Engineer: How does a small helical protein grip a site where exposed hydrocarbon side chains lie among polar loops and charges? The target is a Mop domain-containing protein from Bacteroidota: MNSIQGKISSIETSGSLSLVGIETGAIHLTSIVIDTPDSLPLLKIGNEVQAIFKETEVAIGLEEKQKISLQNQLPGTVKRIEVSELLTKVVIQIETNEISSIITTKALQTLGLVEGMSVTALIKTNEIMISE

The starting minibinder is: SKLAEVKRKLKALREKGPQLGDGVAEQVEKKFDEYVEKVEANPEDEKAIRKFKSFLKRAIPALDYILEHIKAGKYDLAEFFARLFLKRIELQQ

A model of the two together, with the target as the first chain:
């Protein structure tokens, strides 16, 4: 389970949905949640929150910025690679945060990932949870 | 009670659930029941009970939103919202 602490920078609400922007350093995260500021007081601009997402929901791209619908594009550096037969865990340094991505070992080989390589972590907005 | 209201809405969701695909309504109900059991097993944990009561208040409008979309025949959106709600329950555990 990955976690990045940041401050809520924007909230857009429609019905029971909120699109929440979270900022820390140069990192900008976007989460879509089925909560509103009325139902969840945590959703307030300036509040400190944890952005939480599973390692299996992190994709890896080699370009700094991709023209794809994945809103969360976090540039970083490969810090460590833990290879097994079918699955590989890639630890990525993003400013002061570490996150992990679980990909297939074939995807590791196809991308040619090595320690020290510049990569971009990619996460869908619906895979990011917000917690205190 | 808010608990009874949430249980009624989850039952309604499960009854309409075959239209949402691969058992998501069943998963939501099961994960909620697990949360209830965890809270009930620890009656001295006042913090957990307060979090659960707060969760119940949030659950009602979220479940209404899901059921509204099912009623309108918007099954892919209703499933998407149900999966957001499922993540909400999992975060509480």
């Amino acid at each position: 389970m990955n976690s990045i602490q940041g401050k809520i920078s924007s909230i857009e609400t429609s019905g029971s949905l909120s699109l929440v922007g979270i900022e820390t350093g140069a990192i900008h995260l976007t989460s879509i949640v089925i909560d509103t500021p009325d139902s969840l007081p945590l959703l307030k601009i300036g509040n400190e929150v944890q952005a939480i997402f599973k390692e299996t929901e992190v994709a890896i791209g080699l370009e700094e910025k991709q023209k794809i619908s994945l809103q969360n594009q976090l540039p970083g550096t490969v810090k460590r690679i833990e290879v097994s037969e079918l699955l590989t865990k890639v630890v990525i340094q993003i400013e002061t945060n570490e996150i992990s991505s679980i990909i297939t070992t074939k995807a590791l080989q196809t991308l040619g990932l090595v320690e020290g390589m510049s990569v971009t972590a990619l996460i869908k907005t619906n895979e990011i949870m917000i917690s205190e | 009670s808010k608990l009874a209201e949430v249980k009624r809405k989850l039952k309604a969701l499960r009854e309409k659930g075959p239209q949402l695909g691969d058992g998501v309504a069943e998963q939501v109900e099961k994960k909620f029941d697990e949360y209830v059991e965890k809270v009930e097993a620890n009656p001295e944990d006042e913090k957990a009970i307060r979090k659960f009561k707060s969760f119940l208040k949030r659950a009602i409008p979220a479940l209404d939103y899901i059921l509204e979309h099912i009623k309108a025949g918007k099954y892919d959106l209703a499933e998407f919202f149900a999966r957001l709600f499922l993540k909400r329950i999992e975060l509480q555990q």

Analyst: It must bury the greasy groups while leaving the polar ones with partners or water. Here binder helices 3 and 4 meet a patch around target L17 and I34, bordered by D35 and E127. All structures and binding effects we discuss are computed, not measured.

Engineer: True or false: the binder mutations K57→R/I89→T are predicted to favor binding.

Analyst: True, and strongly. K57 has no steady contact, whereas arginine hydrogen-bonds to the backbone of target S39. Position 89 makes no lasting contact either way. The new bond is a plausible cause, though neither mutation appears alone. This becomes the working design.

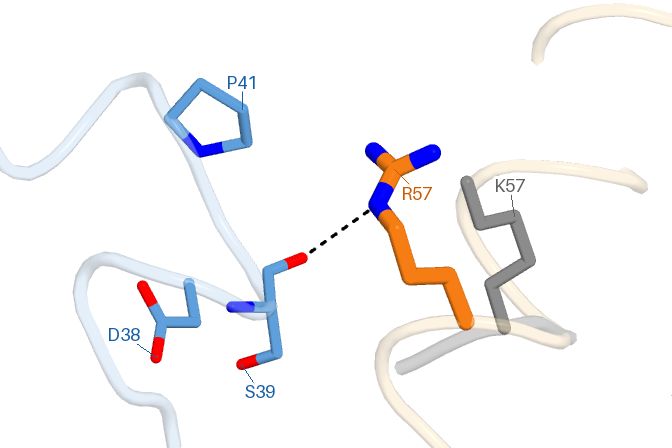
K57→R near target D38, S39 and P41, with the old side chain gray, the new one orange and target residues blue. The close-ups each come from a single predicted structure, whose polar contacts are dashed; the text goes by what most predictions agree on, which may be fewer bonds.

Engineer: Is F80→W/F85→M a predicted improvement?

Analyst: No, a large step backward. Tryptophan keeps the contact with target N126 and adds I32, while position 85 only grazes target I34 before and after. Those contacts don't explain the loss.

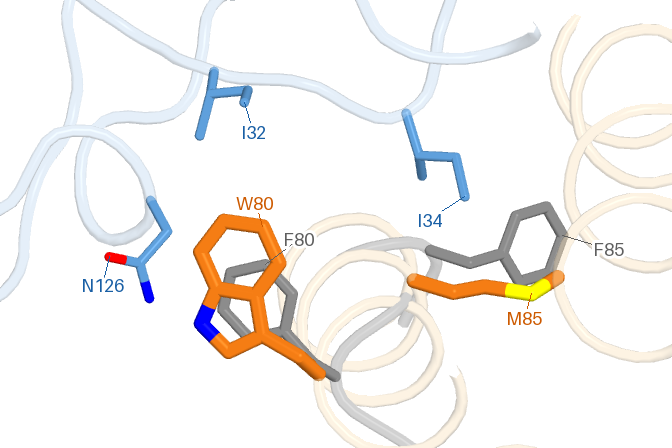
F80→W/F85→M with target I32, I34 and N126.

Engineer: Is P61→L/L84→M/F85→I bad news for predicted binding?

Analyst: Yes, it is. Position 61 loses its backbone hydrogen bond to target S16. Methionine keeps target I34 but trades N126 for I32 and V33, and position 85 still just brushes I34. Binder R57 also loses its bond, so helix 3 may sit less snugly.

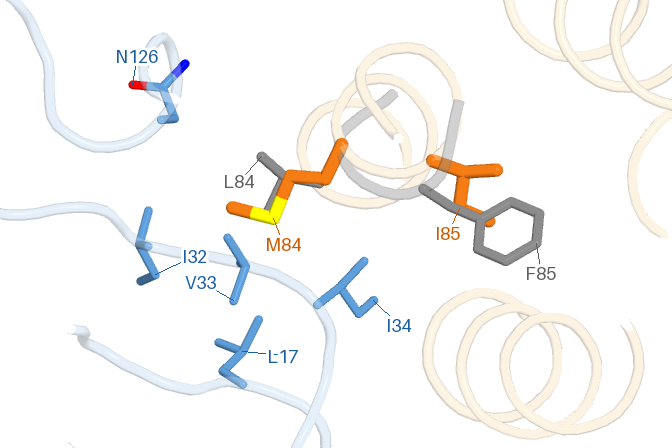
L84→M/F85→I with target L17, I32, V33, I34 and N126.

Engineer: What consequence does K2→R/R14→K/R88→N have?

Analyst: Predicted binding becomes stronger, and all three carry forward. Positions 2 and 14, on helix 1, have no steady target contact. On helix 4, R88's salt bridge to target D35 gives way to an asparagine that rests on V33 and hydrogen-bonds to the I34 backbone. Binder L84 gains target V33, and binder F85 settles onto I34. The shorter side chain may allow a closer fit, though its effect isn't isolated.

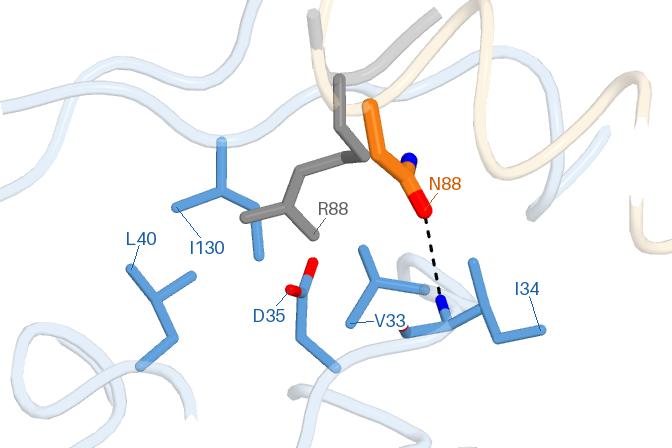
R88→N with target V33, I34, D35, L40 and I130.

Engineer: What is the forecast for complex formation with R58→M?

Analyst: It is predicted to be heavily disfavored. R58 forms a salt bridge with target D35 and lies against L40. With methionine, the binder has no reliable placement. Methionine offers hydrocarbon but no charge, which suggests the salt bridge matters.

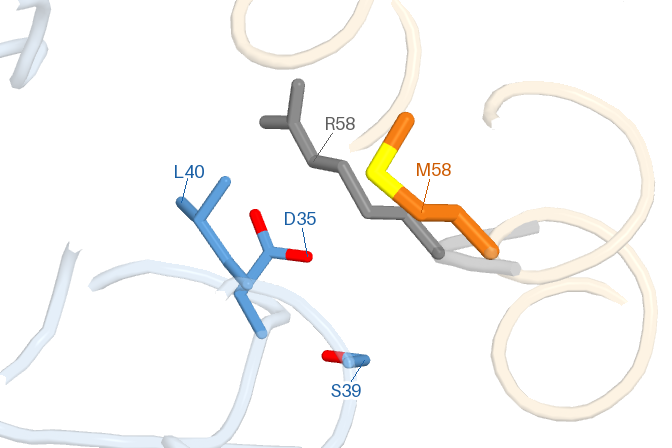
R58→M with target D35, S39 and L40.

Engineer: Does F81→L strengthen predicted binding?

Analyst: Yes, it does, and it joins the working design. Both side chains contact target L17 and I34, so leucine perhaps fits these branched neighbors better than a flat ring. Elsewhere, binder K87 gains packing against target E127, while binder Y65 loses touch with I34.

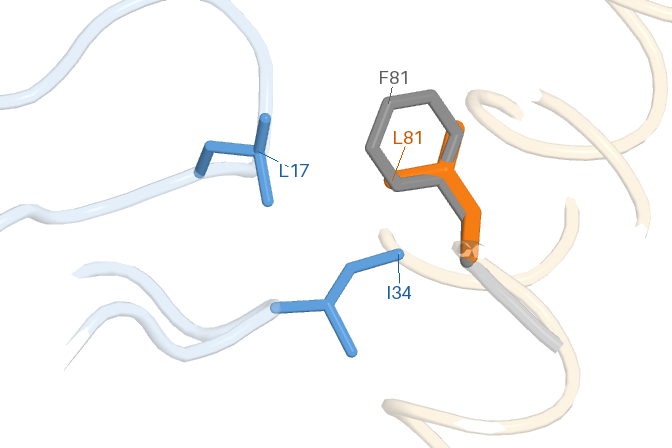
F81→L with target L17 and I34.

Engineer: True or false: R58→W/Y65→R/L81→V should favor binding.

Analyst: False; predicted binding is far weaker, and the docking is uncertain. The design removes the charge paired with target D35, replaces the ring covering G15, S16 and L17, and shortens the side chain against L17 and I34. Any of these could contribute.

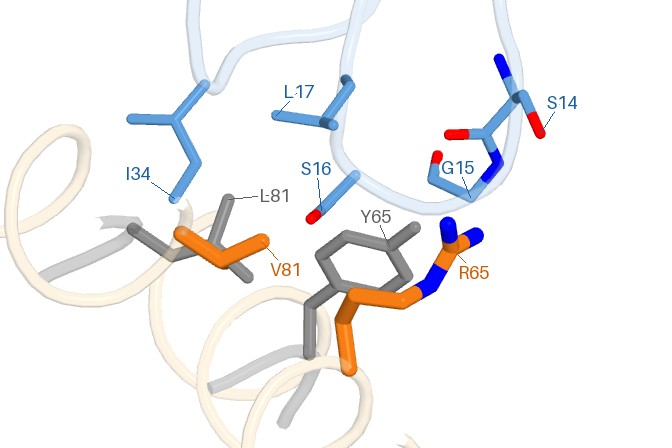
Y65→R/L81→V with target S14, G15, S16, L17 and I34.

Engineer: Is F80→Y/L84→E expected to improve on the working design?

Analyst: No, it falls far behind, with no dependable bound arrangement. F80 lies on target N126, and L84 on V33, I34 and N126. Burying glutamate's charge there is probably costly, but the added hydroxyl at 80 may share the blame.

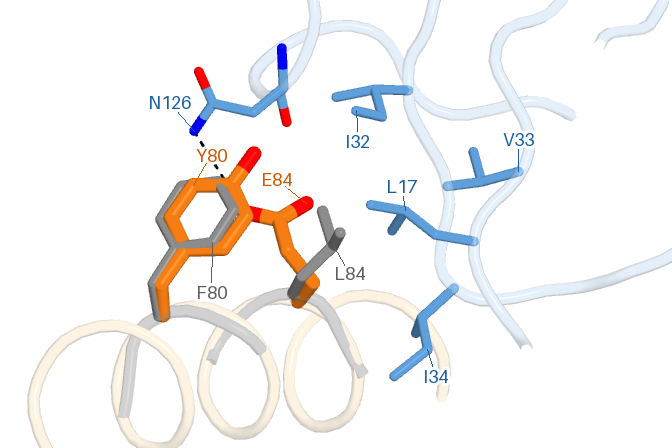
F80→Y/L84→E with target L17, I32, V33, I34 and N126.

Engineer: Does F80→E spell trouble?

Analyst: Yes, predicted binding drops. Glutamate doesn't maintain the ring's contact with target N126. Binder K87 also moves away from the like-charged target K54, but any relief is apparently too small to compensate.

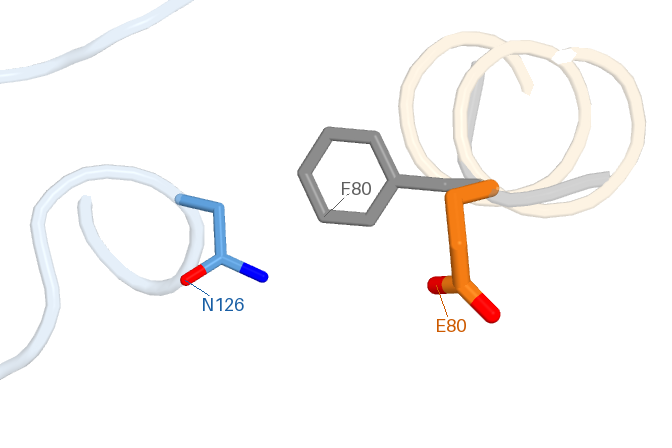
F80→E with target N126.

Engineer: What does Y65→L/I66→V/L91→W do?

Analyst: Binding is predicted to become much weaker. Leucine at 65 keeps target S16 and L17 and picks up I34, but gives up G15. Valine loses I66's contact with target I34, and neither residue at 91 holds a contact. Reduced coverage by helix 3 is a possible cause.

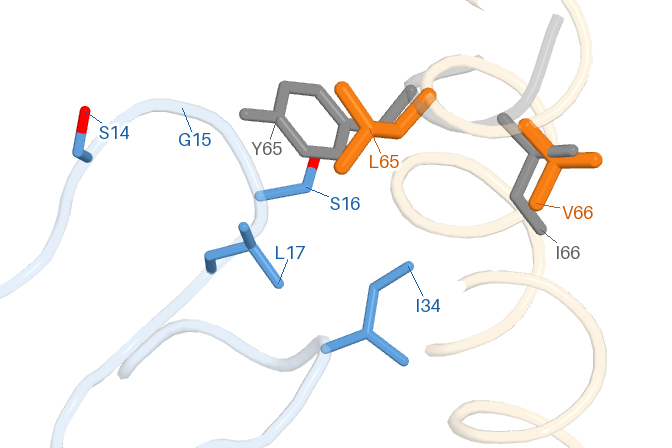
Y65→L/I66→V with target S14, G15, S16, L17 and I34.

Engineer: How should R57→F/P61→S/A62→F affect complex formation?

Analyst: The prediction is strongly against it, and no convincing complex emerges. Phenylalanine cannot make R57's hydrogen bond to target S39, serine may alter the backbone that bonds to S16, and a ring may not fit where little A62 meets I34. Their effects can't be separated.

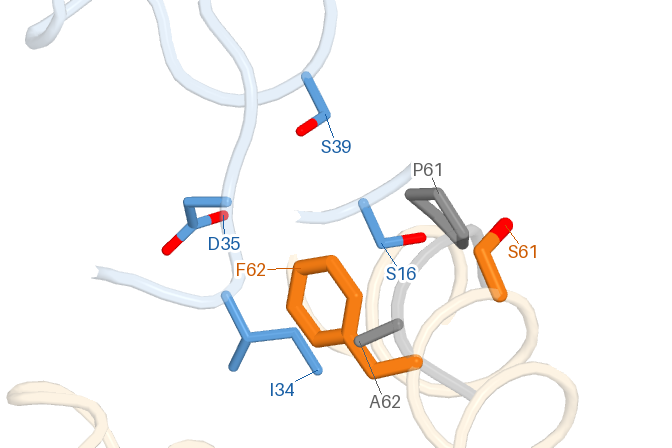
P61→S/A62→F with target S16, I34, D35 and S39.

Engineer: Does L84→Y tighten binding in the predictions?

Analyst: No, it gets far weaker, and the binder's position becomes doubtful. Leucine nestles among target V33, I34 and N126. That space probably cannot take a larger, rigid ring with a polar tip.

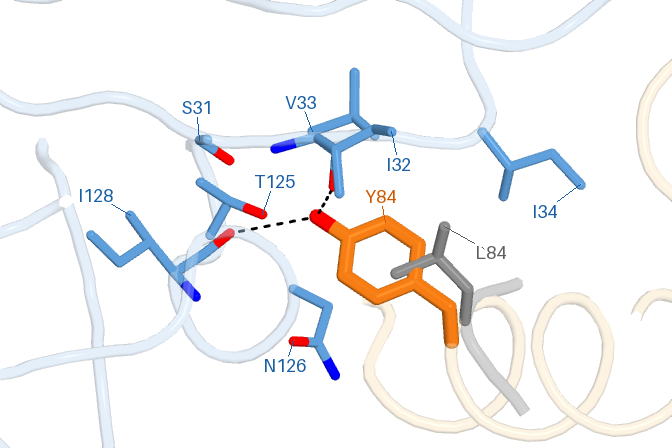
L84→Y with target S31, I32, V33, I34, T125, N126 and I128.

Engineer: True or false: F85→V is predicted to help binding.

Analyst: False; it hurts. Valine still touches target I34, and binder R58 gains S39. However, binder R57, L84 and K87 lose packing against target S39, V33 and E127, respectively. The larger ring may help seat the surrounding interface.

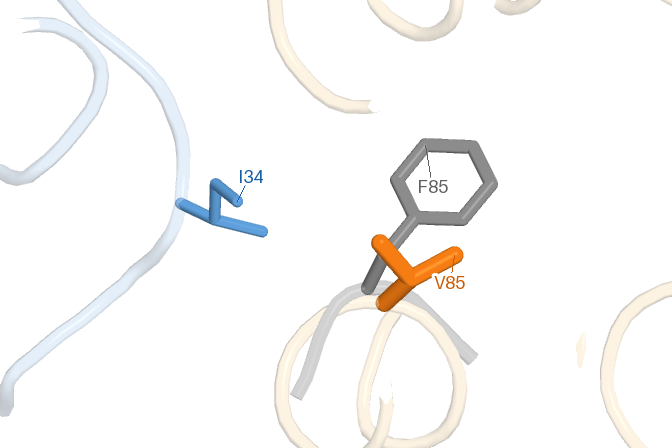
F85→V with target I34.

Engineer: Is F80→S a predicted step forward?

Analyst: No, a step back. Serine, like glutamate, loses target N126. Although asparagine is polar, it seems to suit a ring lying against its amide better than either polar replacement.

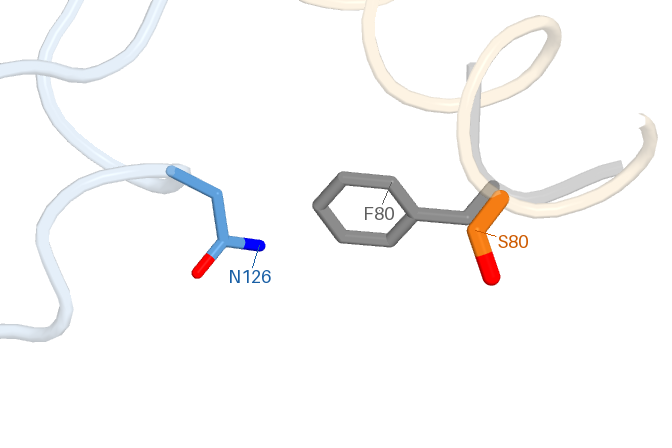
F80→S with target N126.

Engineer: Is I66→L/L84→H/F85→Y bad news?

Analyst: Yes, very bad for predicted binding, with no trustworthy docking. All three original residues touch target I34. Changing the branching at 66 and adding polar groups at 84 and 85 could each disturb that nonpolar cluster.

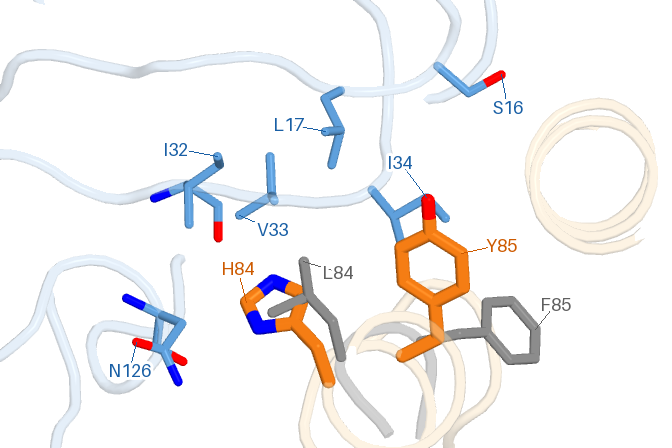
L84→H/F85→Y, laid onto the working design's pose, with target S16, L17, I32, V33, I34 and N126.

Engineer: What follows from P61→I/L81→Q/L84→M?

Analyst: Much weaker predicted binding, and an unresolved binding mode. Glutamine puts an amide where leucine meets target L17 and I34, a likely penalty. But positions 61 and 84, which contact target S16 and the V33 region, change too.

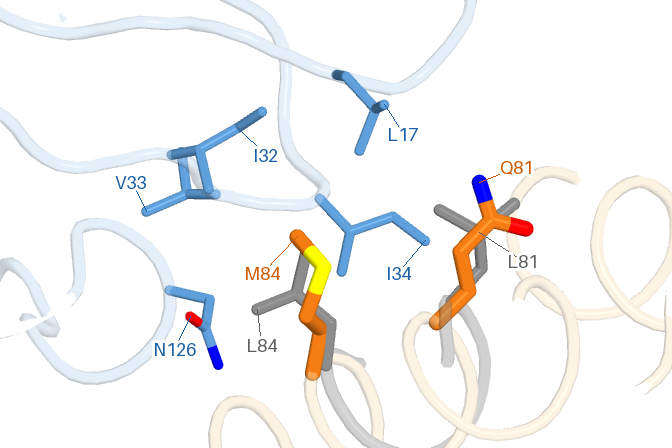
L81→Q/L84→M with target L17, I32, V33, I34 and N126.

Engineer: Which design comes out best overall?

Analyst: The one carrying K2→R/R14→K/K57→R/F81→L/R88→N/I89→T. It has a confidently modelled interface and is predicted to bind far better than the start: SRLAEVKRKLKALKEKGPQLGDGVAEQVEKKFDEYVEKVEANPEDEKAIRKFKSFLRRAIPALDYILEHIKAGKYDLAEFLARLFLKNTELQQ

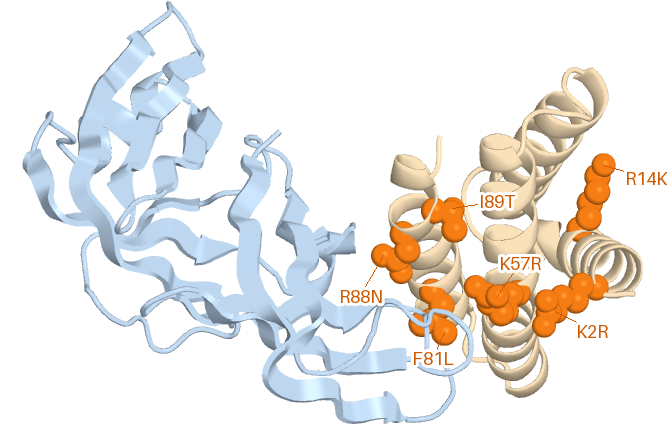
The final complex, with the target pale blue, the binder pale orange and side chains that differ from the start as orange spheres.

Engineer: So what does this target want from a binder?

Analyst: The predictions favor a closely fitted nonpolar core around target L17 and I34, built from binder A62, Y65, I66, L81, L84 and F85, with F80 against target N126. Single mutations support leucine at 81 and 84 and phenylalanine at 80 and 85.

At the rim, they favor binder R58 pairing with target D35. The best design also has binder K87 pairing with target E127, and binder R57, P61 and N88 hydrogen-bonding with target S39, S16 and I34, respectively, though none of these is examined alone.

They argue against losing the charge at 58, putting tyrosine at 84, shrinking 85 to valine, or placing serine or glutamate at 80. Polar groups in the core also look risky, although that evidence comes largely from combined mutations.